# Nanobody variants against the ETS domain-containing protein of *Helobdella robusta*

The target is the ETS domain-containing protein from *Helobdella robusta*, shown here as a sequence that may be one domain of it. The binder is a nanobody, numbered sequentially along the chain shown.

Target sequence: GCSGQIQLWQFLLELLSDAGNSNFISWEGDGGEFKLVDPDEVARKWGEKKSKPNMNYDKLSRALRYYYDKNIMAKVQGKRYAYKFDFVGLAQALQPPSTNG
Starting nanobody sequence: QVQLQESGGGVVGPGGSLRLACAFSGRTDGIIIIAWFRQTPGEERDFVAAITIKIGKPSYGDFVEGRFTITRDNAKNTVNLQMNFLKPEDTADYYCAAIARVSPDDLSAYWGQGTQVTVSS

The two are predicted to dock like this:
């Protein structure tokens, strides 16, 4: 169901999986690059998902910076509202917890 | 529950070409991305290429430099990796992986068993 456990990067990836969302978030550029075409709408949808009505792009963007240190994504330099997934980091973040060796 | 099977690996000389295939089956309607990674013994996996299944948007690792092309074949439930101008440093086990929705709020990664590519000098 709709739990509060989803991570922001997972939420963004799910939005990007549906071309019907292209008016506010879409894949652009190359190498896993995407753009928040309407960053306020993305933030509002994230707030709805997490039951946080005061969510805005400033808060969302600060949360995204956390992922830079975790190698999940990076900011695309020189492009407003553009970010890039790190697919190695994504695959690592999705590994089942019991697969340690 | 997504199952992946790689094929097309082998031995080729420098400058040669190979075409890898990743066949996916099971609950494929939730697949968001199919990606290729490669790994040499004792090293971490490198990202090679990815493609979004519904949209068809490709992306590539930096070392690819235009030499590889990832495509999807919706009729055959496969994703292919055409590898051209192969170099000895491309020698590795190549794995495909799927990032798929397993429930409305949950994603998981599924991996194939790998296919060996050897570029002999």
């Amino acid at each position: 169901g709709c739990s509060g456990q989803i991570q922001l990067w997972q939420f963004l990836l799910e939005l990007l999986s549906d071309a019907g969302n292209s008016n506010f978030i879409s894949w652009e550029g190359d190498g896993g690059e995407f753009k928040l075409v309407d960053p306020d709408e993305v933030a509002r949808k994230w707030g709805e998902k997490k039951s946080k009505p005061n969510m805005n792009y400033d808060k969302l963007s600060r949360a995204l910076r956390y992922y830079y240190d975790k190698n999940i994504m990076a900011k695309v330099q020189g492009k407003r509202y553009a970010y890039k997934f790190d697919f190695v980091g994504l695959a690592q973040a999705l590994q089942p917890p019991s697969t340690n060796g | 529950q997504v199952q992946l099977q790689e094929s097309g690996g082998g031995v080729v000389g420098p400058g040669g070409s190979l075409r890898l295939a990743c066949a996916f089956s099971g609950r494929t309607d939730g697949i968001i991305i199919i990606a290729w990674f490669r790994q040499t013994p004792g090293e971490e996996r490198d990202f090679v290429a990815a493609i979004t299944i519904k949209i068809g948007k490709p992306s590539y690792g930096d070392f690819v430099e235009g030499r590889f092309t990832i495509t999807r074949d919706n009729a055959k439930n496969t994703v292919n990796l055409q590898m051209n101008f192969l170099k000895p440093e491309d020698t590795a086990d190549y794995y495909c992986a799927a990032i798929a929705r397993v429930s409305p709020d949950d994603l998981s990664a599924y991996w194939g068993q790998g296919t060996q590519v050897t570029v002999s000098s």

All structures and all effects on binding described here are outputs of computational prediction; none has been measured at the bench.

## I32→S and P104→R

The variant combines I32→S in CDR1 with P104→R in CDR3, and predicted affinity decreases against the starting design, which remains the running best. In that design, binder I32 packs against target S17, while binder P104 makes only marginal contact with target E14. S32 has no lasting target contact, and R104 places its positive charge near target K49, also positive. Lost nonpolar packing and charge repulsion probably both contribute, but the pair cannot be separated.

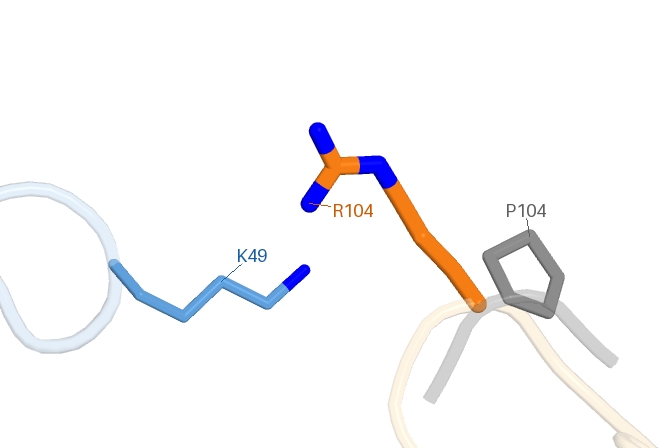
Close-up of P104→R near target K49, with the old side chain gray, the new one orange and the target residue blue. Only one of the repeated predictions is pictured each time, with dashes for its possible hydrogen bonds; the text follows the consensus of the predictions, so the two can differ.

## A50→N and S59→L

These two CDR2 mutations, A50→N and S59→L, are together computed to be unfavorable, so neither is kept. Binder A50 packs against target F87, and N50 hardly reaches it. Binder S59 sits against target G31, whereas L59 turns to target W27. The whole binding pose moves, and binder K57 loses its side-chain hydrogen bond to the backbone of target G29. One plausible factor is polarity: asparagine is a poor replacement for alanine beside an aromatic ring.

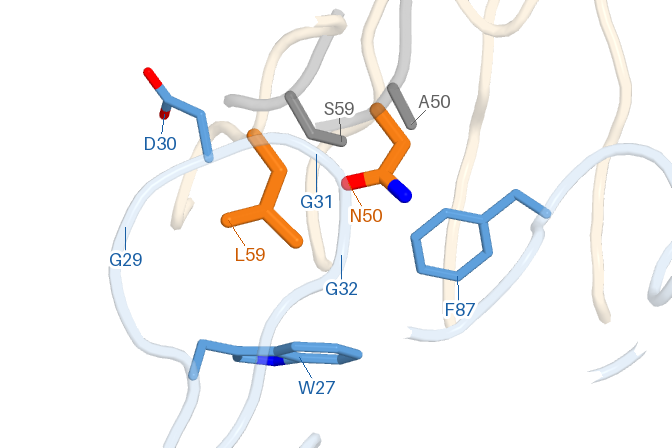
Close-up of A50→N and S59→L with target residues W27, G31 and F87.

## D105→N and S108→W

Here D105→N and S108→W change CDR3, and predicted affinity stays about the same; the running best is unchanged. Binder D105 forms a salt bridge with target K49 but also lies close to target E14, which carries the same negative charge. N105 keeps a hydrogen bond to K49 without any charge. W108 packs on target P97, where S108 had only grazed L94. Losing both an attraction and a repulsion at position 105 may roughly balance out.

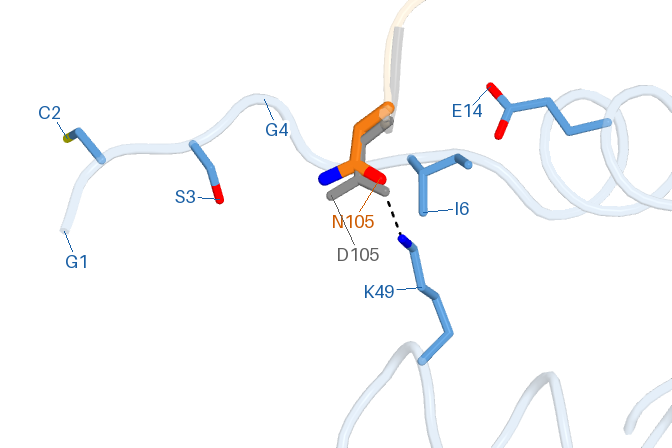
Close-up of D105→N with target residues E14 and K49.

## S59→G and D106→S

With S59→G in CDR2 and D106→S in CDR3, the computed effect is close to neutral, and the running best stays in place. Binder S59 packs on target G31; G59, with no side chain, only brushes D30 and G31. Binder D106 has a marginal contact with target E14, and S106 has none that lasts. Since both original contacts are small, there is probably little to lose. Elsewhere, binder R101 loses its hydrogen bond to target S17, while K57 gains packing on target W27.

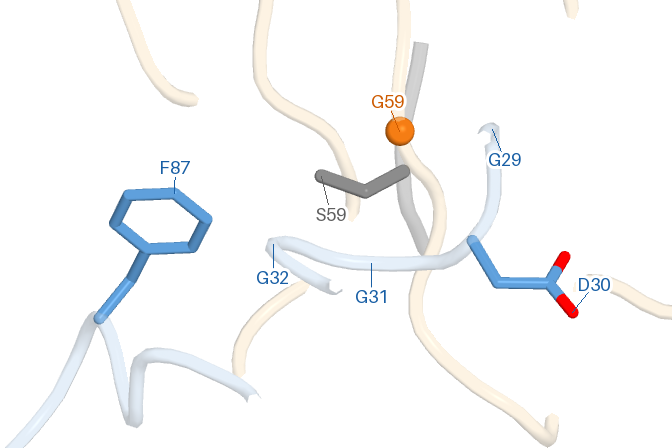
Close-up of S59→G with target residues D30, G31 and F87.

## R101→V and D105→E

This variant carries R101→V and D105→E, both in CDR3, and its predicted affinity decreases. The running best keeps R101 and D105. Binder R101 hydrogen-bonds to target S17, a bond the nonpolar V101 cannot make with its side chain. E105 retains the salt bridge with target K49, packs on it as well, and adds a backbone hydrogen bond to target E14. The K49 pairing therefore survives, and the loss of a polar, charged side chain at 101 is a possible reason for the decline, though not an isolated one.

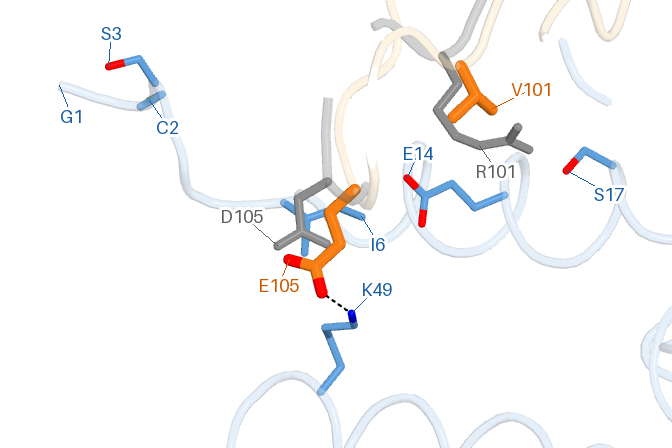
Close-up of R101→V and D105→E with target residues E14, S17 and K49.

## S59→Y

The single CDR2 mutation S59→Y is computed to be unfavorable, and serine stays. Binder S59 packs on target G31, while Y59 moves over to the aromatic F87. Binder W111 also gains contact with target Q95, and D105 is no longer close to the like-charged E14. On paper these changes look helpful, so the contacts do not explain the result. Tyrosine's much greater size may carry a cost that a contact list does not show.

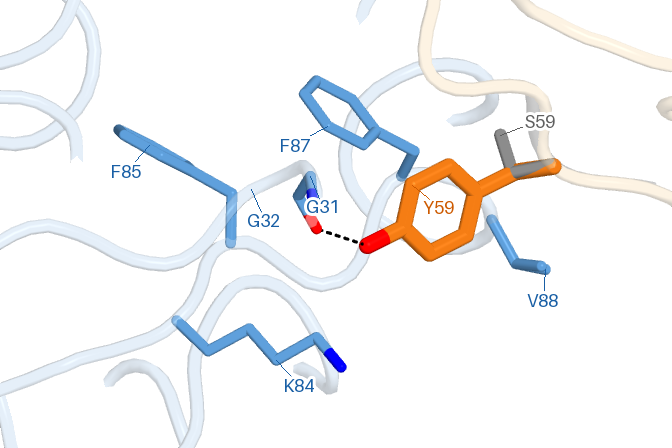
Close-up of S59→Y near target residues G31 and F87, with the old binder laid onto the new pose.

## K57→H and L107→M

K57→H in CDR2 is paired with L107→M in CDR3, and predicted affinity increases by a large margin. Both mutations are carried forward in the new running best. Binder K57 hydrogen-bonds through its side chain to the backbone of target G29; H57 keeps that bond and also packs on target W27. Binder L107 packs on target Q10, L13 and E14, and M107 holds on to Q10 and E14. Binder I33 now packs on L13, and I55 on S17 and D18, while the R101 bond to S17 is lost. Histidine's aromatic ring may suit tryptophan, but the share owed to each mutation is unknown.

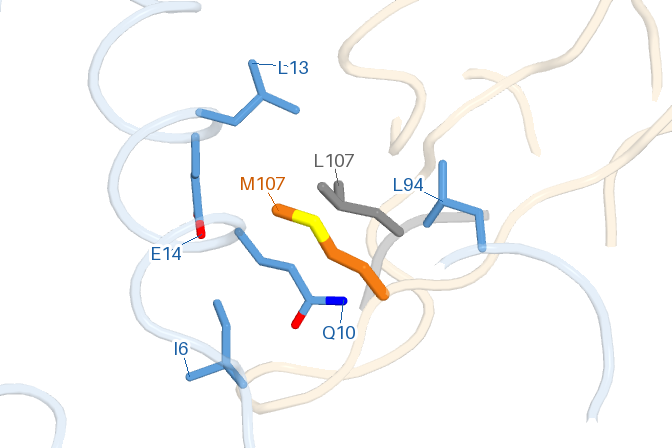
Close-up of L107→M with target residues Q10, L13 and E14.

## H57→R

Replacing the new histidine in CDR2, H57→R lowers predicted affinity, and H57 is retained. The recorded contacts hardly distinguish the two: both side chains pack on target W27 and hydrogen-bond to the backbone of target G29. Binder S59 even gains hydrogen bonds to the backbone of G31 and G32. The contacts therefore leave the drop unexplained. One possibility is that a flexible, charged arginine is a less suitable partner for tryptophan than an aromatic ring.

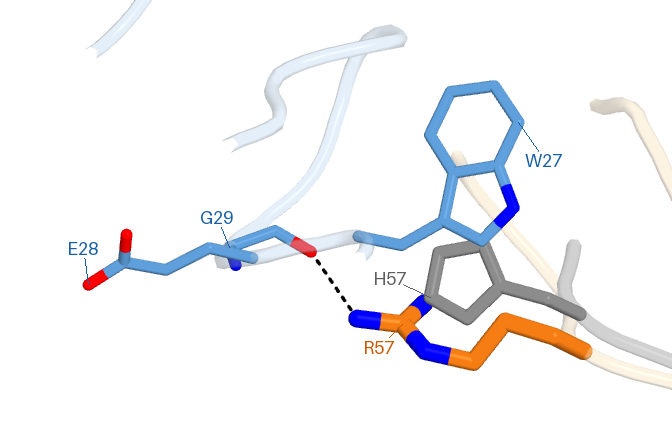
Close-up of H57→R with target residues W27 and G29.

## S59→T and M107→V

S59→T in CDR2 and M107→V in CDR3 together are computed to be unfavorable, leaving the running best as it was. In that design binder S59 packs on target F87. T59 gives this up for hydrogen bonds to D30 and to the backbone of G31 and G32, with packing on G32. Binder M107 touches target Q10 and E14; V107 keeps Q10, loses E14 and picks up W9. Valine's shorter side chain may fill this area less well, and the added hydrogen bonds evidently do not compensate in the prediction.

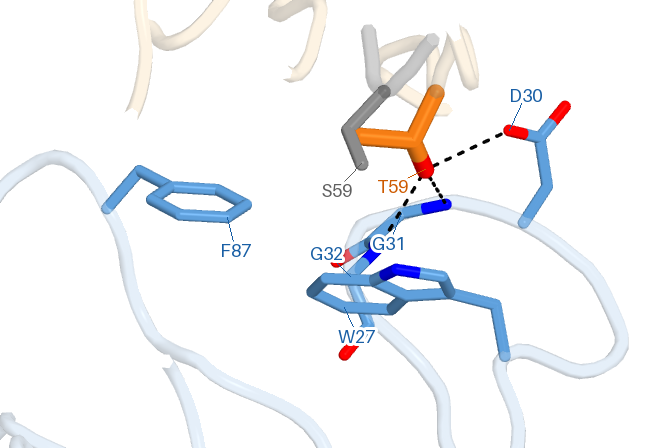
Close-up of S59→T with target residues D30, G31, G32 and F87.

## P58→S and S59→D

Two neighboring CDR2 positions change here, P58→S and S59→D, and predicted affinity decreases sharply. Neither mutation is kept. Binder P58 has only marginal contact with target G29 and D30, and S58 has no steady contact. D59 still packs on target F87, as S59 does, but the next residue, Y60, loses its packing on target D30. The new negative charge may be poorly placed, because T59 in the previous variant showed that position 59 can reach the acidic D30.

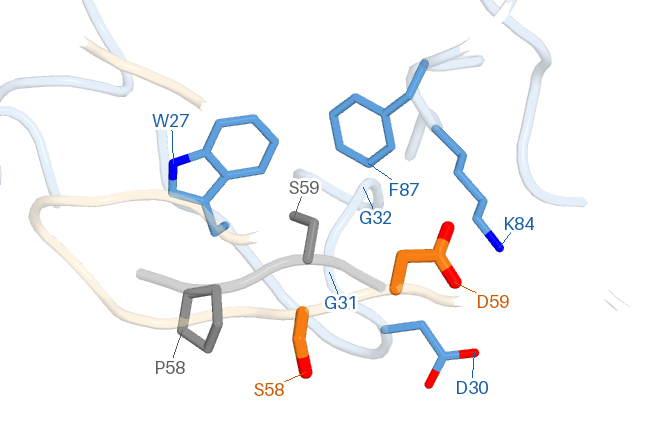
Close-up of P58→S and S59→D with target residues D30 and F87.

## I32→M and S59→Y

I32→M in CDR1 joins S59→Y in CDR2, and the combination is computed to be strongly unfavorable. The running best keeps I32 and S59. M32 packs on target L13 and E14, which I32 only skims, and Y59 exchanges target F87 for W27 and G31. Those gains come with losses elsewhere: binder D105 no longer forms its salt bridge with target K49, Y60 leaves D30, and M107 trades E14 for W9. The missing charge pair is a likely contributor, though the drop cannot be assigned to either mutation.

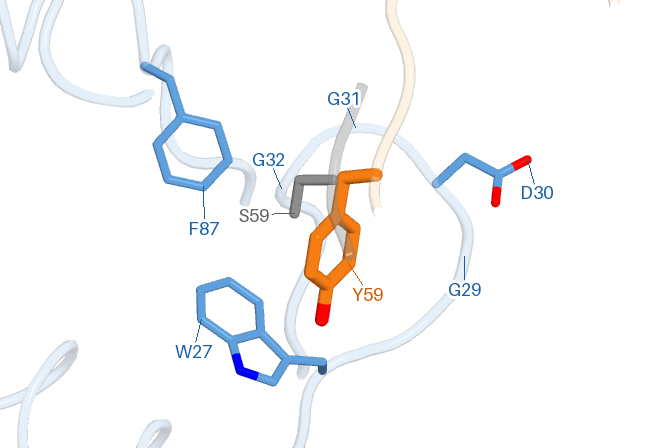
Close-up of S59→Y with target residues W27, G31 and F87.

## I55→T and D105→T

With I55→T in CDR2 and D105→T in CDR3, predicted affinity decreases, so isoleucine and aspartate stay. Binder I55 packs on target S17, D18 and A19, while T55 only grazes W27. Binder D105 has a salt bridge with target K49 and a backbone-to-backbone hydrogen bond with I6; T105 has neither and packs on G4 instead. Threonine is uncharged and cannot replace the salt bridge, which probably matters here alongside the lost packing at 55.

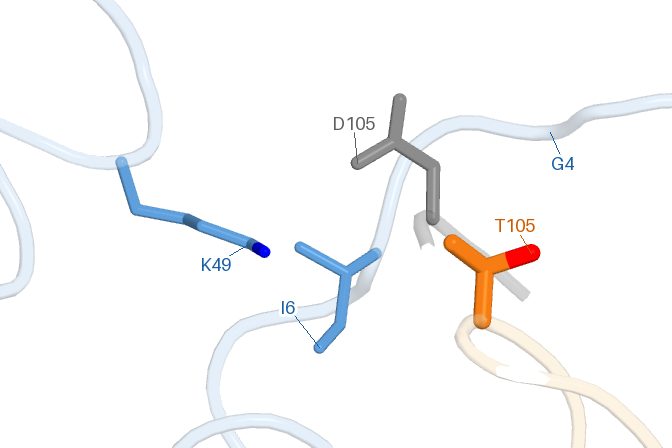
Close-up of D105→T with target residues G4, I6 and K49.

## I99→S and P104→S

I99→S and P104→S, both in CDR3, are together computed to be unfavorable, and the running best is unchanged. Binder I99 packs on target L94, but S99 has no steady partner. S104 does gain a hydrogen bond from its backbone to target K49. Meanwhile binder A50 loses F87 and M107 loses E14. A small polar serine is a weak match for a leucine, which is the simplest inference for the decline, though position 104 changes too.

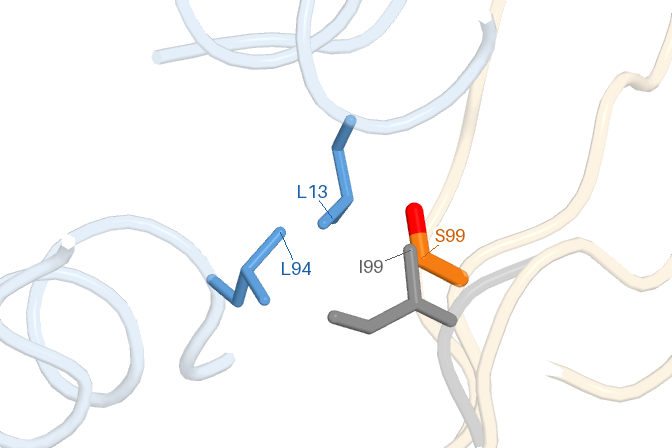
Close-up of I99→S with target residues L13 and L94.

## I32→Y

On its own, the CDR1 mutation I32→Y reduces predicted affinity, and I32 remains. Binder I32 only skims target L13, E14 and S17, whereas Y32 packs on E14 and S17 and hydrogen-bonds to E14. Binder I33 also gains W27, and M107 gains L13. More contact with a worse prediction means the contacts do not account for the outcome. The bulk of tyrosine may be hard to accommodate, but that is only a guess.

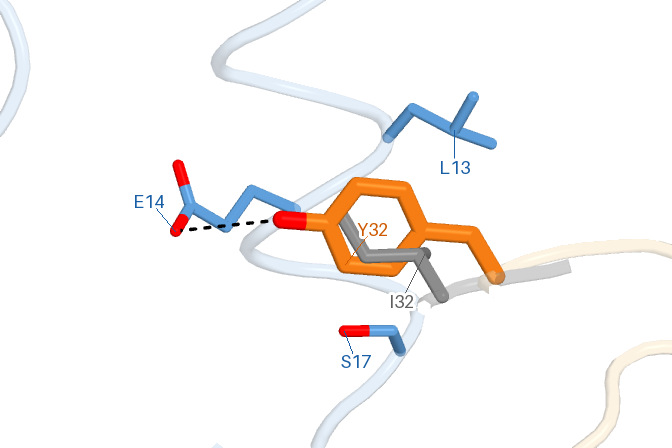
Close-up of I32→Y with target residues L13, E14 and S17.

## A109→I

The single CDR3 mutation A109→I increases predicted affinity and is carried forward, giving a new running best. Binder A109 packs on target L94; I109 keeps that contact and extends to A91 on the same helix. A larger nonpolar side chain against two nonpolar residues is a natural explanation. Nearby changes are mixed: binder I32 now packs on S17, and I33 exchanges L13 for W27.

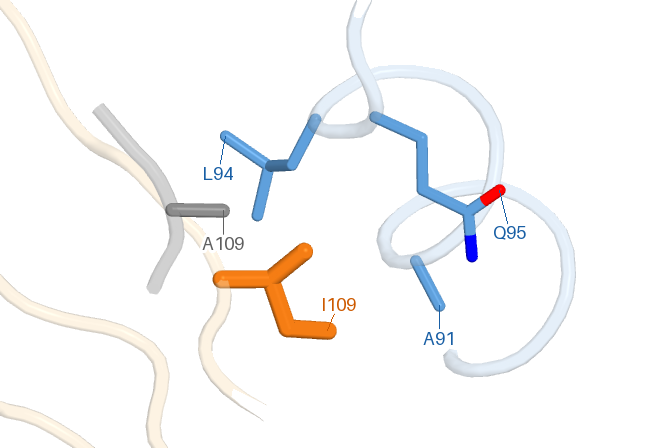
Close-up of A109→I with target residues A91 and L94.

## K54→R

For K54→R in CDR2, predicted affinity is essentially unchanged, and lysine stays in the running best. Both side chains come only marginally near target S17, and no other contact changes. The swap also preserves the positive charge, so a neutral result is unsurprising.

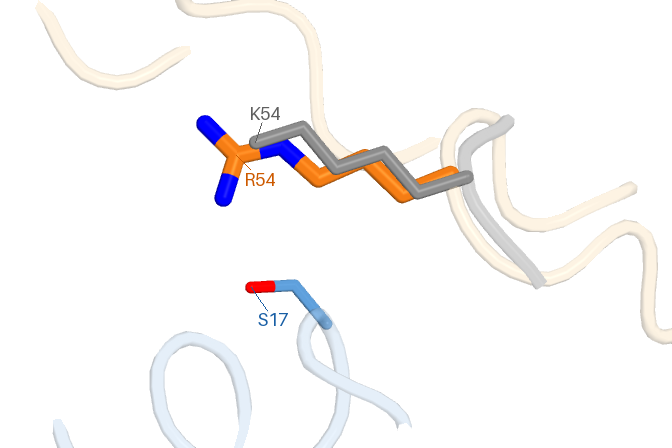
Close-up of K54→R near target S17.

## I32→L and T52→V

I32→L in CDR1 and T52→V in CDR2 are together computed to be favorable, and both enter the running best. L32 packs on target S17 just as I32 does. Binder T52 packs on target W27, and V52 keeps that contact while adding S17. Binder I33 returns to L13, S59 to F87, and Y60 forms a backbone-to-backbone hydrogen bond with D30. Exchanging a polar threonine for a nonpolar valine beside tryptophan may help, but the two mutations are not tested apart.

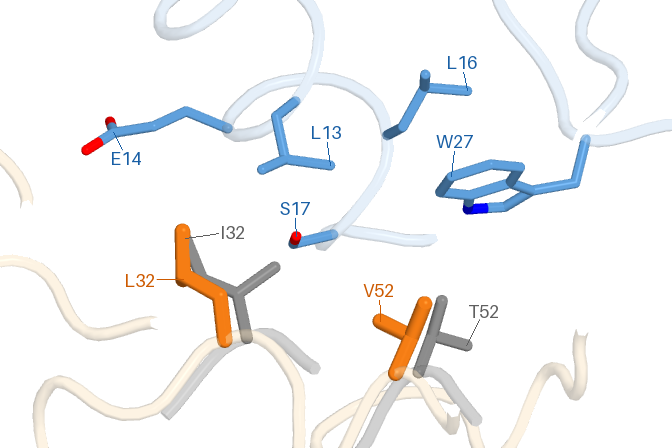
Close-up of I32→L and T52→V with target residues S17 and W27.

## V52→N and H57→I

V52→N and H57→I both fall in CDR2, and predicted affinity drops steeply; V52 and H57 stay. N52 hydrogen-bonds to target S17 and still packs on it, but loses W27. I57 still packs on W27, yet cannot make the side-chain hydrogen bond that H57 forms with the backbone of G29. The likely reason is a mismatch in polarity at both positions, with a polar group placed where a nonpolar one packed and the reverse next door.

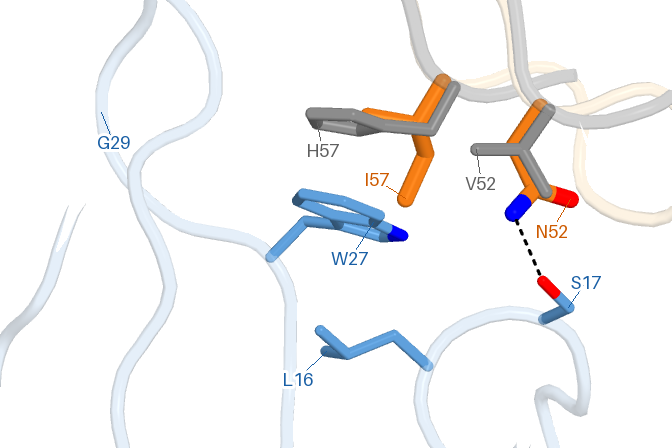
Close-up of V52→N and H57→I with target residues S17, W27 and G29.

## The best design

The overall best design carries I32→L, T52→V, K57→H, L107→M and A109→I. Its predicted affinity is far higher than that of the starting nanobody.

Best nanobody sequence: QVQLQESGGGVVGPGGSLRLACAFSGRTDGILIIAWFRQTPGEERDFVAAIVIKIGHPSYGDFVEGRFTITRDNAKNTVNLQMNFLKPEDTADYYCAAIARVSPDDMSIYWGQGTQVTVSS

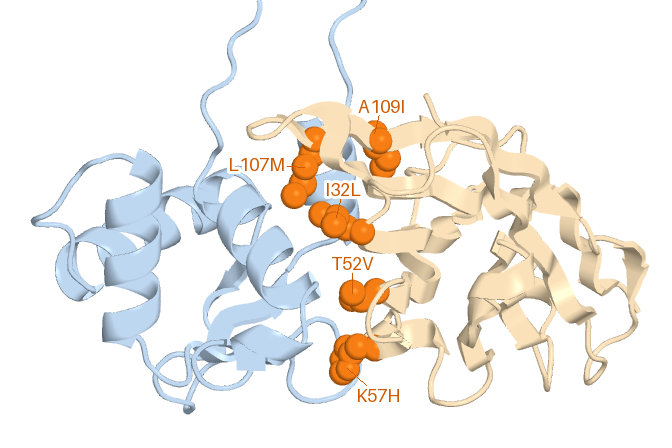
The whole complex, with the target in pale blue, the binder in pale orange and the side chains that differ from the start as orange spheres.

## What this target wants from a binder

The predictions favor nonpolar side chains at several binder positions. Position 109 gives the clearest lesson, since A109→I was tested alone: isoleucine covers target A91 and L94. I99 also packs on L94, and serine there accompanies a loss. Near target S17 and W27, V52 and I55 look well suited, while N52 and T55 appear only in weaker pairs. At position 32 leucine belongs to a favorable pair; tyrosine is unfavorable alone, and serine and methionine are unfavorable in combination.

Position 57 calls for a side chain that can both pack on W27 and hydrogen-bond to the backbone of G29. Histidine does both, but so does the less favorable arginine, so contacts alone do not settle the choice. M107 arrived together with H57, and its own contribution remains open.

Charge matters at position 105, where aspartate pairs with target K49. Asparagine was neutral in its pair, so the salt bridge may not be essential, but threonine came with a loss. Adding positive charge near K49 is best avoided.

Position 59 favors restraint. Serine remains the choice, glycine was tolerated in the starting design, and tyrosine alone was unfavorable. Leucine, threonine and aspartate also accompanied losses, each alongside another mutation. The broader caution is that extra contacts or hydrogen bonds do not guarantee a better prediction: T59, Y32 and Y59 all gained some and still fell behind.